A phenylalanine stands out from a helix of the target, the chromosomal replication initiator DnaA C-terminal domain-containing protein from Chryseobacterium, amid aliphatic side chains and numerous lysines and arginines. The starting design is a 70-residue minibinder that meets this surface mainly with its third helix. All structures and binding outcomes here are computed, not measured.

Target sequence: MSDKSSVLKKVKKIVSTEVGITGAELVSQCRKQEFVYARMIFTCICNKRFGITQKEIAEYLKLKQPMISLYLSNTVKDLQHNERFRRKYNACYDRLNKLEEFHDKIEARNRILSK

Starting binder sequence: QFNIYEMFSVEEILEAFREFGYDIDEDDLIEAVEENEEDYEDLDEEDMLALVAFDVVEYAEKHGAPFYLQ

Predicted structure:
């Protein structure tokens, strides 16, 4: 079972891997467009899929909460109007599903072995 | 310093991958873990091993893409 800290780490790993940046660059204050897009995707997945609050995301990224709200609203716009961003966003979900498949297989195996 | 090998031996990890249909080279596993070891800190065992599997597959695809298969 994953707690919020584990979810934040996993989503960071997934998004940084897809975008081609490091996890440290994702949580940095750098304003390069690819890093900002990575933080936007990270924010949206954590908030919308996993229910992590905007406050918790802001604390993790060391940003103020209004910036998190801006990331969420901009993600909605870019998903509608920016094919390149939408492809990256969807690819992040595909990677997340693959990670969850590994987790499920490992969990099932460990339950069998620990009987 | 975190050390995943305190929880799982290299052989245990390789065997789990074979059960999942992956024939992972031992050196690729070691290199992938070394490159990503900071990401495994503070995770429970199942999350940790899942992330290792993700990282090893990504490493192998990056380094074993058509360039290495020819």
């Amino acid at each position: 079972m994953s707690d919020k800290s584990s979810v934040l780490k996993k989503v960071k790993k997934i998004v940084s891997t897809e975008v081609g940046i490091t996890g440290a660059e994702l949580v940095s204050q750098c304003r390069k467009q690819e890093f900002v897009y990575a933080r936007m995707i990270f924010t949206c997945i954590c908030n919308k899929r996993f229910g992590i609050t905007q406050k918790e995301i802001a604390e993790y990224l060391k940003l103020k909460q209004p910036m998190i709200s801006l990331y969420l609203s901009n993600t909605v716009k870019d998903l509608q109007h920016n094919e390149r961003f939408r492809r990256k966003y969807n690819a992040c979900y595909d990677r997340l599903n693959k990670l969850e498949e590994f987790h499920d297989k490992i969990e099932a195996r460990n339950r069998i072995l620990s009987k | 310093q975190f050390n995943i090998y305190e929880m799982f031996s290299v052989e245990e990890i390789l065997e789990a991958f074979r059960e999942f249909g992956y024939d992972i080279d031992e050196d690729d596993l070691i290199e992938a873990v070394e490159e990503n070891e900071e990401d495994y800190e503070d995770l429970d065992e199942e999350d940790m091993l899942a992330l290792v599997a993700f990282d090893v597959v990504e490493y192998a695809e990056k380094h074993g893409a058509p360039f290495y298969l020819q």

That phenylalanine, target Phe102, is contacted by binder Tyr22, Ala50, Ala53 and Val57. Acidic binder residues form salt bridges with target Lys10, Lys13, Arg95 and Arg109. Every substitution is in the binder, and each variant is built on and compared with the reference, the best design so far.

The sequence containing Glu46Phe + Phe54Trp is predicted to bind far more loosely than the starting design. In helix 3, Glu46 lies against target Ile106 and Glu107, while Phe54 rests among target Lys13, Ile14, Thr17, Arg95 and Leu99. The variant has no reliable docking arrangement. Either larger ring might crowd the interface, but their effects cannot be separated.

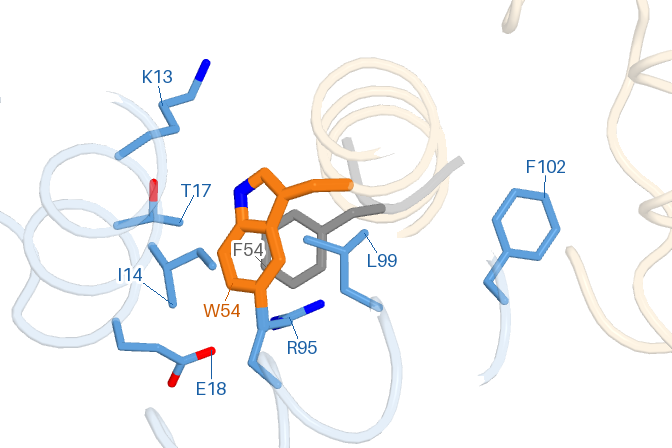
Phe54Trp near target Ile14, Leu99 and Phe102, with the old side chain gray, the new one orange and target residues blue. These views use one predicted model apiece and draw its polar contacts as dashes; only those that persist from model to model count as bonds in the text.

As a result of Leu51Val + Ala53Tyr, predicted affinity decreases sharply. In helix 3, Leu51 contacts target Lys13 and Leu99, and Ala53 contacts target Phe102. The variant cannot be placed with confidence. Valine may reach too little of the target, or tyrosine may be too large.

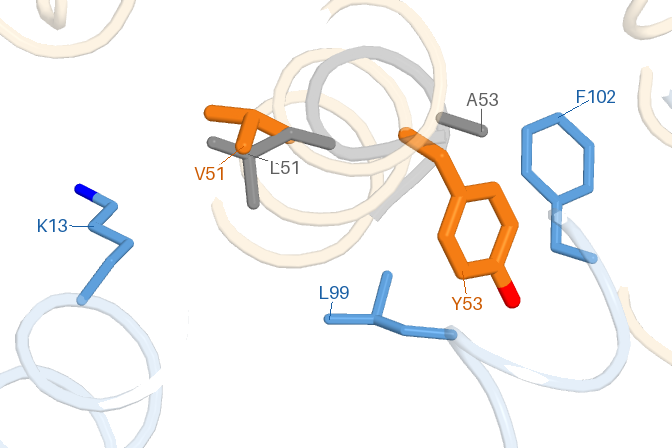
Leu51Val and Ala53Tyr with target Lys13, Leu99 and Phe102.

Variant Leu43Phe + Glu46Val has higher predicted affinity and becomes the reference. Loop residue Leu43 touches only target Ser6, whereas phenylalanine also reaches Lys9 and Lys10, whose long carbon chains can lie against a ring. Val46 keeps the contacts with target Ile106 and Glu107, adds His103, and removes a negative charge from beside Glu107. Either substitution could account for the gain.

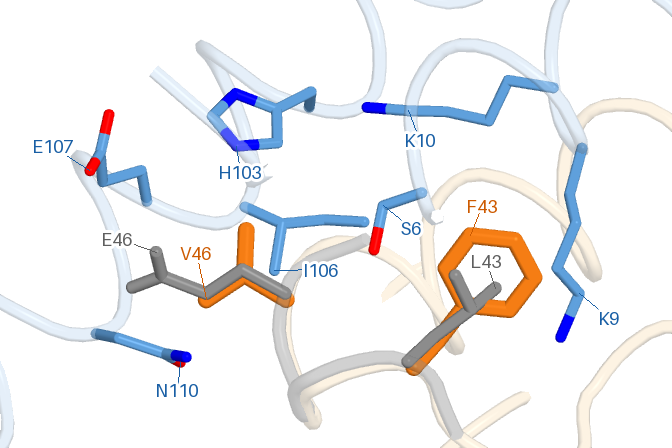
Leu43Phe and Glu46Val with target Ser6, Lys9, Lys10, His103, Ile106 and Glu107.

Ala53Ile is expected to come out ahead of the reference and is carried forward. Isoleucine contacts target Phe102, as alanine does, and binder Phe20 now meets that ring too. The branched side chain probably fills out the hydrophobic surface around Phe102 without the length or hydroxyl of tyrosine.

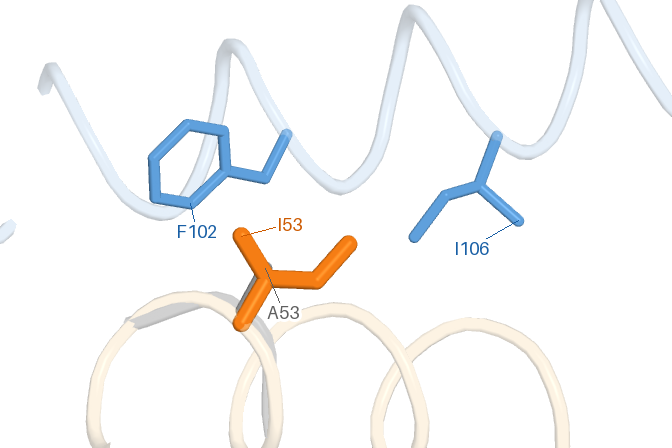
Ala53Ile with target Phe102 and Ile106.

The sequence containing Asp44Ser is predicted to bind about as tightly as the reference and is not retained. Neither side chain at this loop position makes a persistent target contact, consistent with the lack of effect.

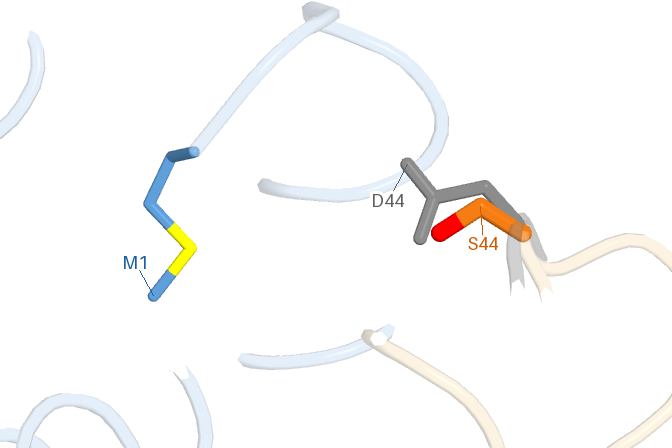
Asp44Ser with target Met1.

With Asp55Thr, predicted affinity falls steeply. Asp55, in helix 3, forms a salt bridge with target Lys13 that neutral threonine cannot replace, and no dependable complex emerges. The charge pair appears to matter in this particular sequence context.

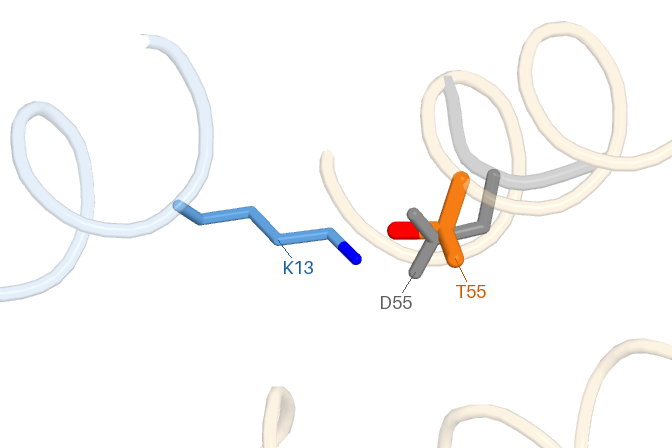
Asp55Thr with target Lys13.

Variant Asp42Gly + Glu58Met has predicted affinity similar to that of the reference, which stays in place. Glycine gives up marginal loop contacts with target Ser6 and Lys9, and binder Asp47 loses a hydrogen bond to target Ser2. In helix 3, Met58 lies against target Arg95 in place of the glutamate's salt bridge, so nonpolar contact may offset the lost charge pair.

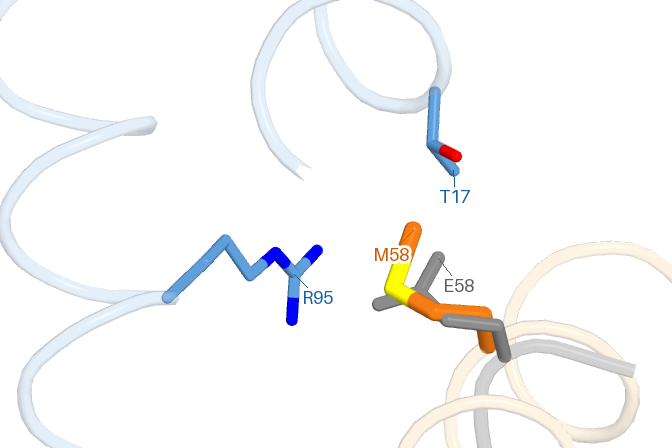
Glu58Met with target Thr17 and Arg95.

Glu15Arg + Asp42Gly + Phe54Leu should rank above the reference, according to the predictions, and all three substitutions are kept. Leu54 holds the phenylalanine's contacts with target Leu99 and Phe102 and trades Ile14 and Arg95 for Lys98. Gly42 only grazes target Lys9. In helix 1, Arg15 replaces a salt bridge to target Arg109 with a nearby like charge, while binder Phe43 and Asp47 lose contact with target Ser6 and Ser2, respectively. Leucine may fit its hollow more easily, but the contacts do not explain the gain and no substitution is isolated.

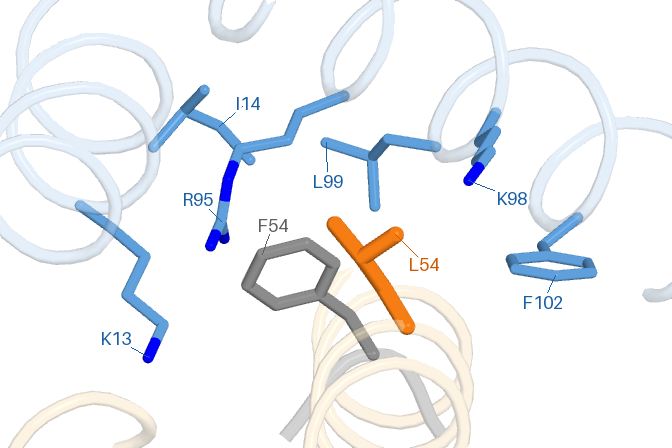
Phe54Leu with target Ile14, Arg95, Lys98, Leu99 and Phe102.

The sequence containing Phe43Met + Asp47Leu is predicted to bind much more loosely. It removes both the loop's ring against target Lys9 and Lys10 and the salt bridge from helix 3 to Lys10, and its position on the target is uncertain. Both substitutions alter the partners of the same lysine, and either may be responsible.

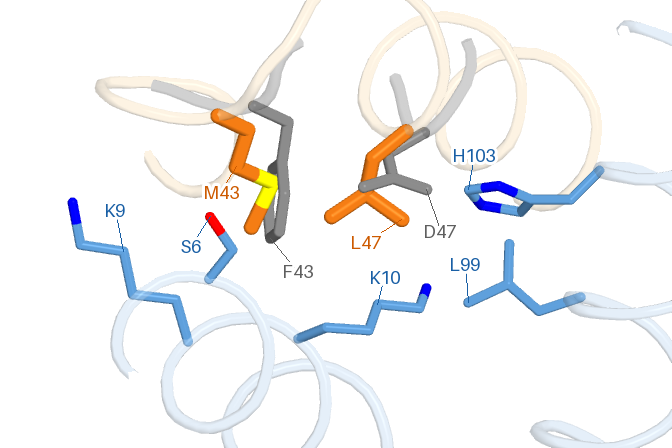
Phe43Met and Asp47Leu with target Lys9, Lys10 and His103.

As a result of Tyr22Phe + Glu41Asn + Asp55Tyr, computed affinity decreases. In the loops, residue 22 no longer holds against target Phe102, and residue 41 loses its backbone hydrogen bond to target Lys9. Tyr55 merely brushes target Lys13 and Arg95 instead of forming a salt bridge. These losses, with little in return, plausibly add up.

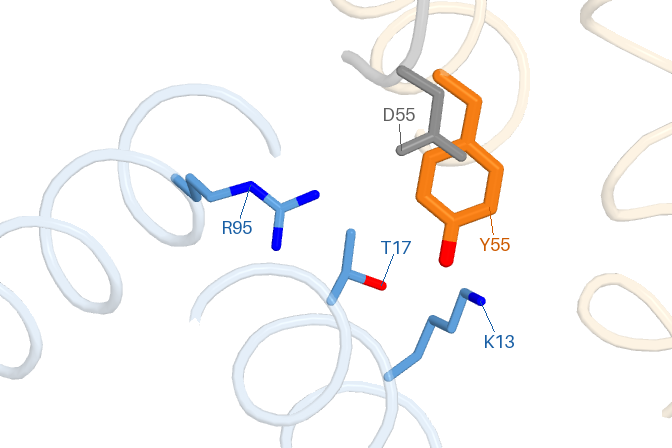
Asp55Tyr with target Lys13, Thr17 and Arg95.

Variant Tyr40Leu + Glu58Pro has much lower predicted affinity than the reference. Position 40, in helix 2, is in marginal contact with target Lys13 either way. Pro58 loses the salt bridge and most of the contact with target Arg95, although binder Leu54 and Asp55 now engage that arginine. Since methionine at 58 is tolerated without the charge, proline's disruption of the helix is the likelier cause.

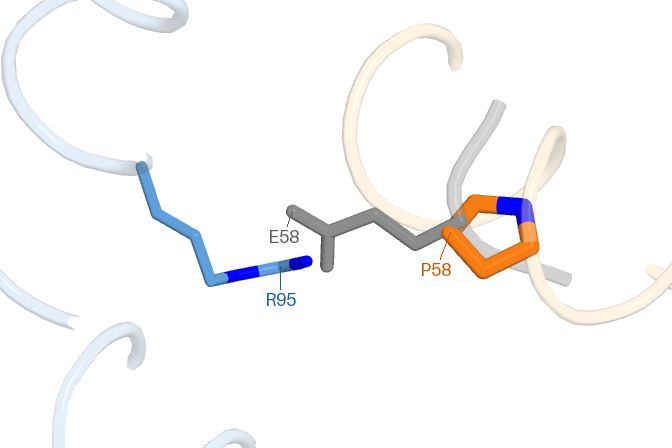
Glu58Pro with target Arg95.

Asp55Thr + Glu58Met is expected to finish ahead of the reference and replaces it. Both salt bridges give way to close packing: Thr55 against target Lys13, and Met58 across target Thr17, Glu18 and Arg95. Binder Phe43 regains target Ser6, and Asp47 adds packing on target Lys10 and a hydrogen bond to His103, while Leu54 leaves target Lys98. Asp55Thr alone was strongly unfavorable earlier, and Glu58Met was part of a neutral variant. The two may cooperate, or may depend on the intervening substitutions, including neighboring Leu54.

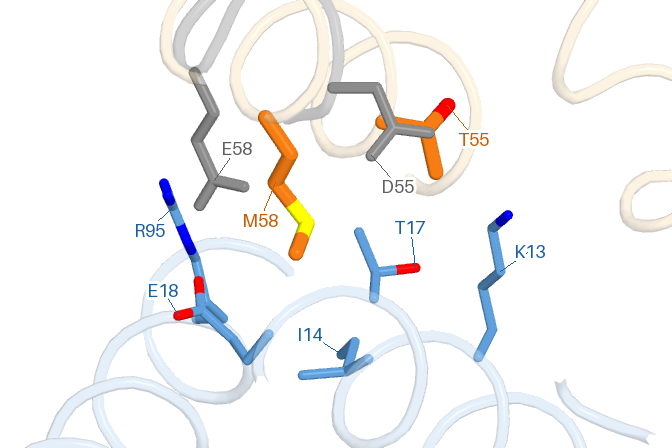
Asp55Thr and Glu58Met with target Lys13, Thr17, Glu18 and Arg95.

The sequence containing Val46Arg + Leu49Phe is predicted to bind far less tightly. In helix 3, Arg46 gains a salt bridge with target Glu107 but gives up valine's contacts with His103 and Ile106. Phe49 touches target Ile106 as leucine does. Elsewhere, binder Leu54 regains target Lys98, and Arg15 comes close to the like charge of target Arg109. The new salt bridge apparently cannot compensate for lost packing or for the bulkier ring at 49.

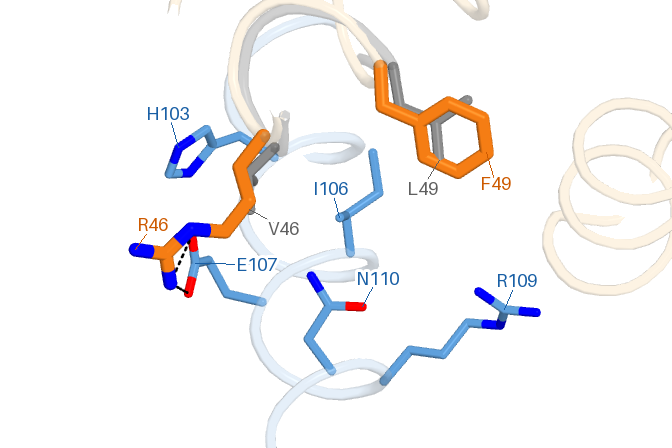
Val46Arg and Leu49Phe with target His103, Ile106 and Glu107.

With Phe20Ser + Asp47Pro, modelled affinity drops sharply. Phe20, in helix 1, covers target Phe102, Lys105 and Ile106, while Asp47 binds target Lys10 and His103. No well-defined complex remains. Serine is too small and polar to replace the ring, and proline has no carboxylate and may distort helix 3, so either could suffice.

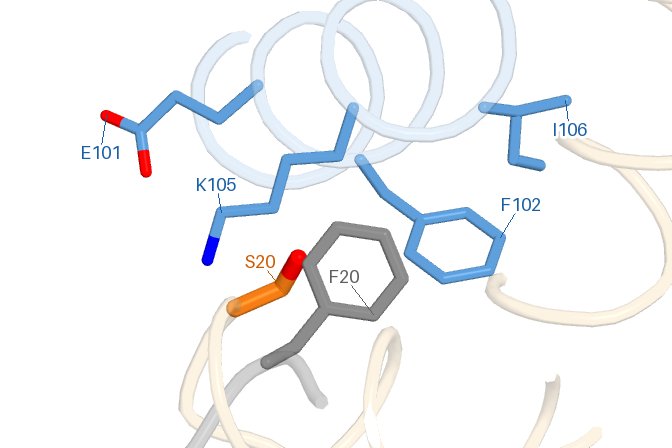
Phe20Ser with target Phe102, Lys105 and Ile106.

Variant Glu6Ala + Ala16Val + Ala60Leu has about the same predicted affinity as the reference and is set aside. Positions 6 and 60 make no lasting target contact before or after. Val16, in helix 1, reaches target Arg109, but binder Arg15 also approaches that positive charge, and Asp47 loses its hydrogen bond to target His103. These small changes may cancel.

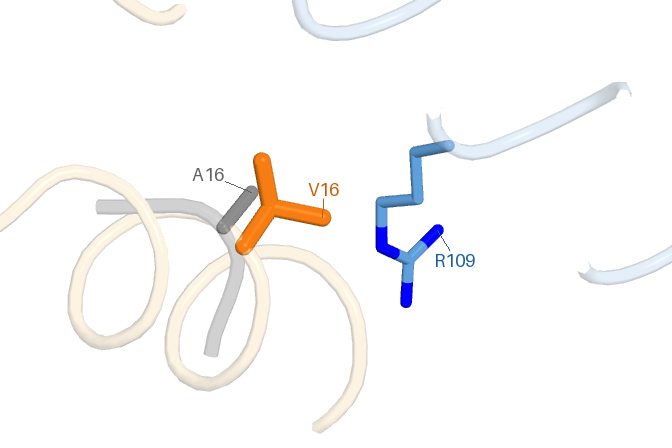
Ala16Val with target Arg109.

Leu51Met + Leu54Arg + Met58Gln is predicted to fall far behind the reference. These helix 3 positions together cover target Ile14, Thr17, Glu18, Arg95, Leu99 and Phe102, and the variant adopts no credible binding mode. Arginine at 54 is the main suspect, since it would put a positive charge in a hydrophobic hollow beside target Arg95, though it is not tested alone.

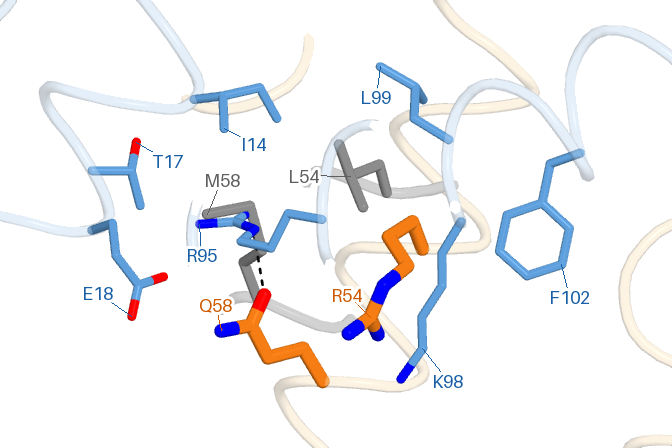
Leu54Arg and Met58Gln with target Ile14, Thr17, Arg95, Leu99 and Phe102.

The best design overall carries Glu15Arg + Asp42Gly + Leu43Phe + Glu46Val + Ala53Ile + Phe54Leu + Asp55Thr + Glu58Met. It is predicted to bind far more tightly than the starting design, with a confidently modelled interface.

Final binder sequence: QFNIYEMFSVEEILRAFREFGYDIDEDDLIEAVEENEEDYEGFDEVDMLALVILTVVMYAEKHGAPFYLQ

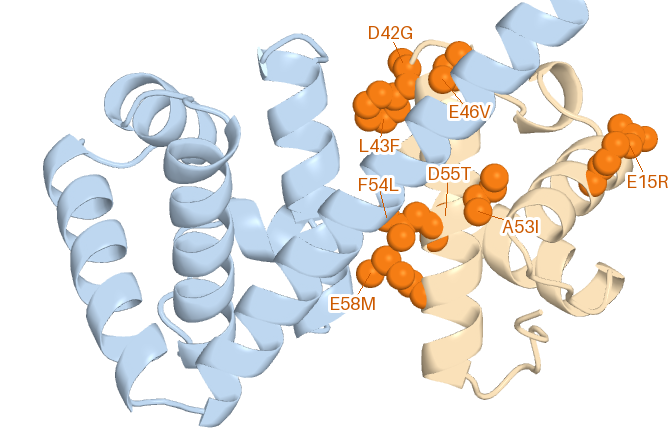
The whole final complex, with the target pale blue, the binder pale orange and side chains that differ from the start as orange spheres.

For this target, the predictions favor a hydrophobic binder face over target Leu99, Phe102 and Ile106. Medium-sized aliphatic side chains supply most of it, at binder Val46, Leu49, Leu51, Ile53 and Leu54, with Ala50 between them and the rings of Phe20 and Tyr22 alongside. Ile53 is the only gain isolated by a single substitution. Around this face, the favored design places Phe43 and the carboxylate of Asp47 at target Lys10, the Glu41 backbone at target Lys9, Asn36 and Asp39 at target Lys13, and Glu19 and Glu61 at target Arg109 and Arg95, respectively. Neutral packing by Thr55 and Met58 is favored as a pair in the Leu54 background, so these salt bridges are replaceable only in a suitable context.

The predictions disfavor variants that put larger aromatic rings at 46, 49, 53 or 54, arginine at 46 or 54, or proline in helix 3, and those that remove Phe20 or Asp47. Each of these was tested alongside other substitutions, so the individual cautions remain inferences.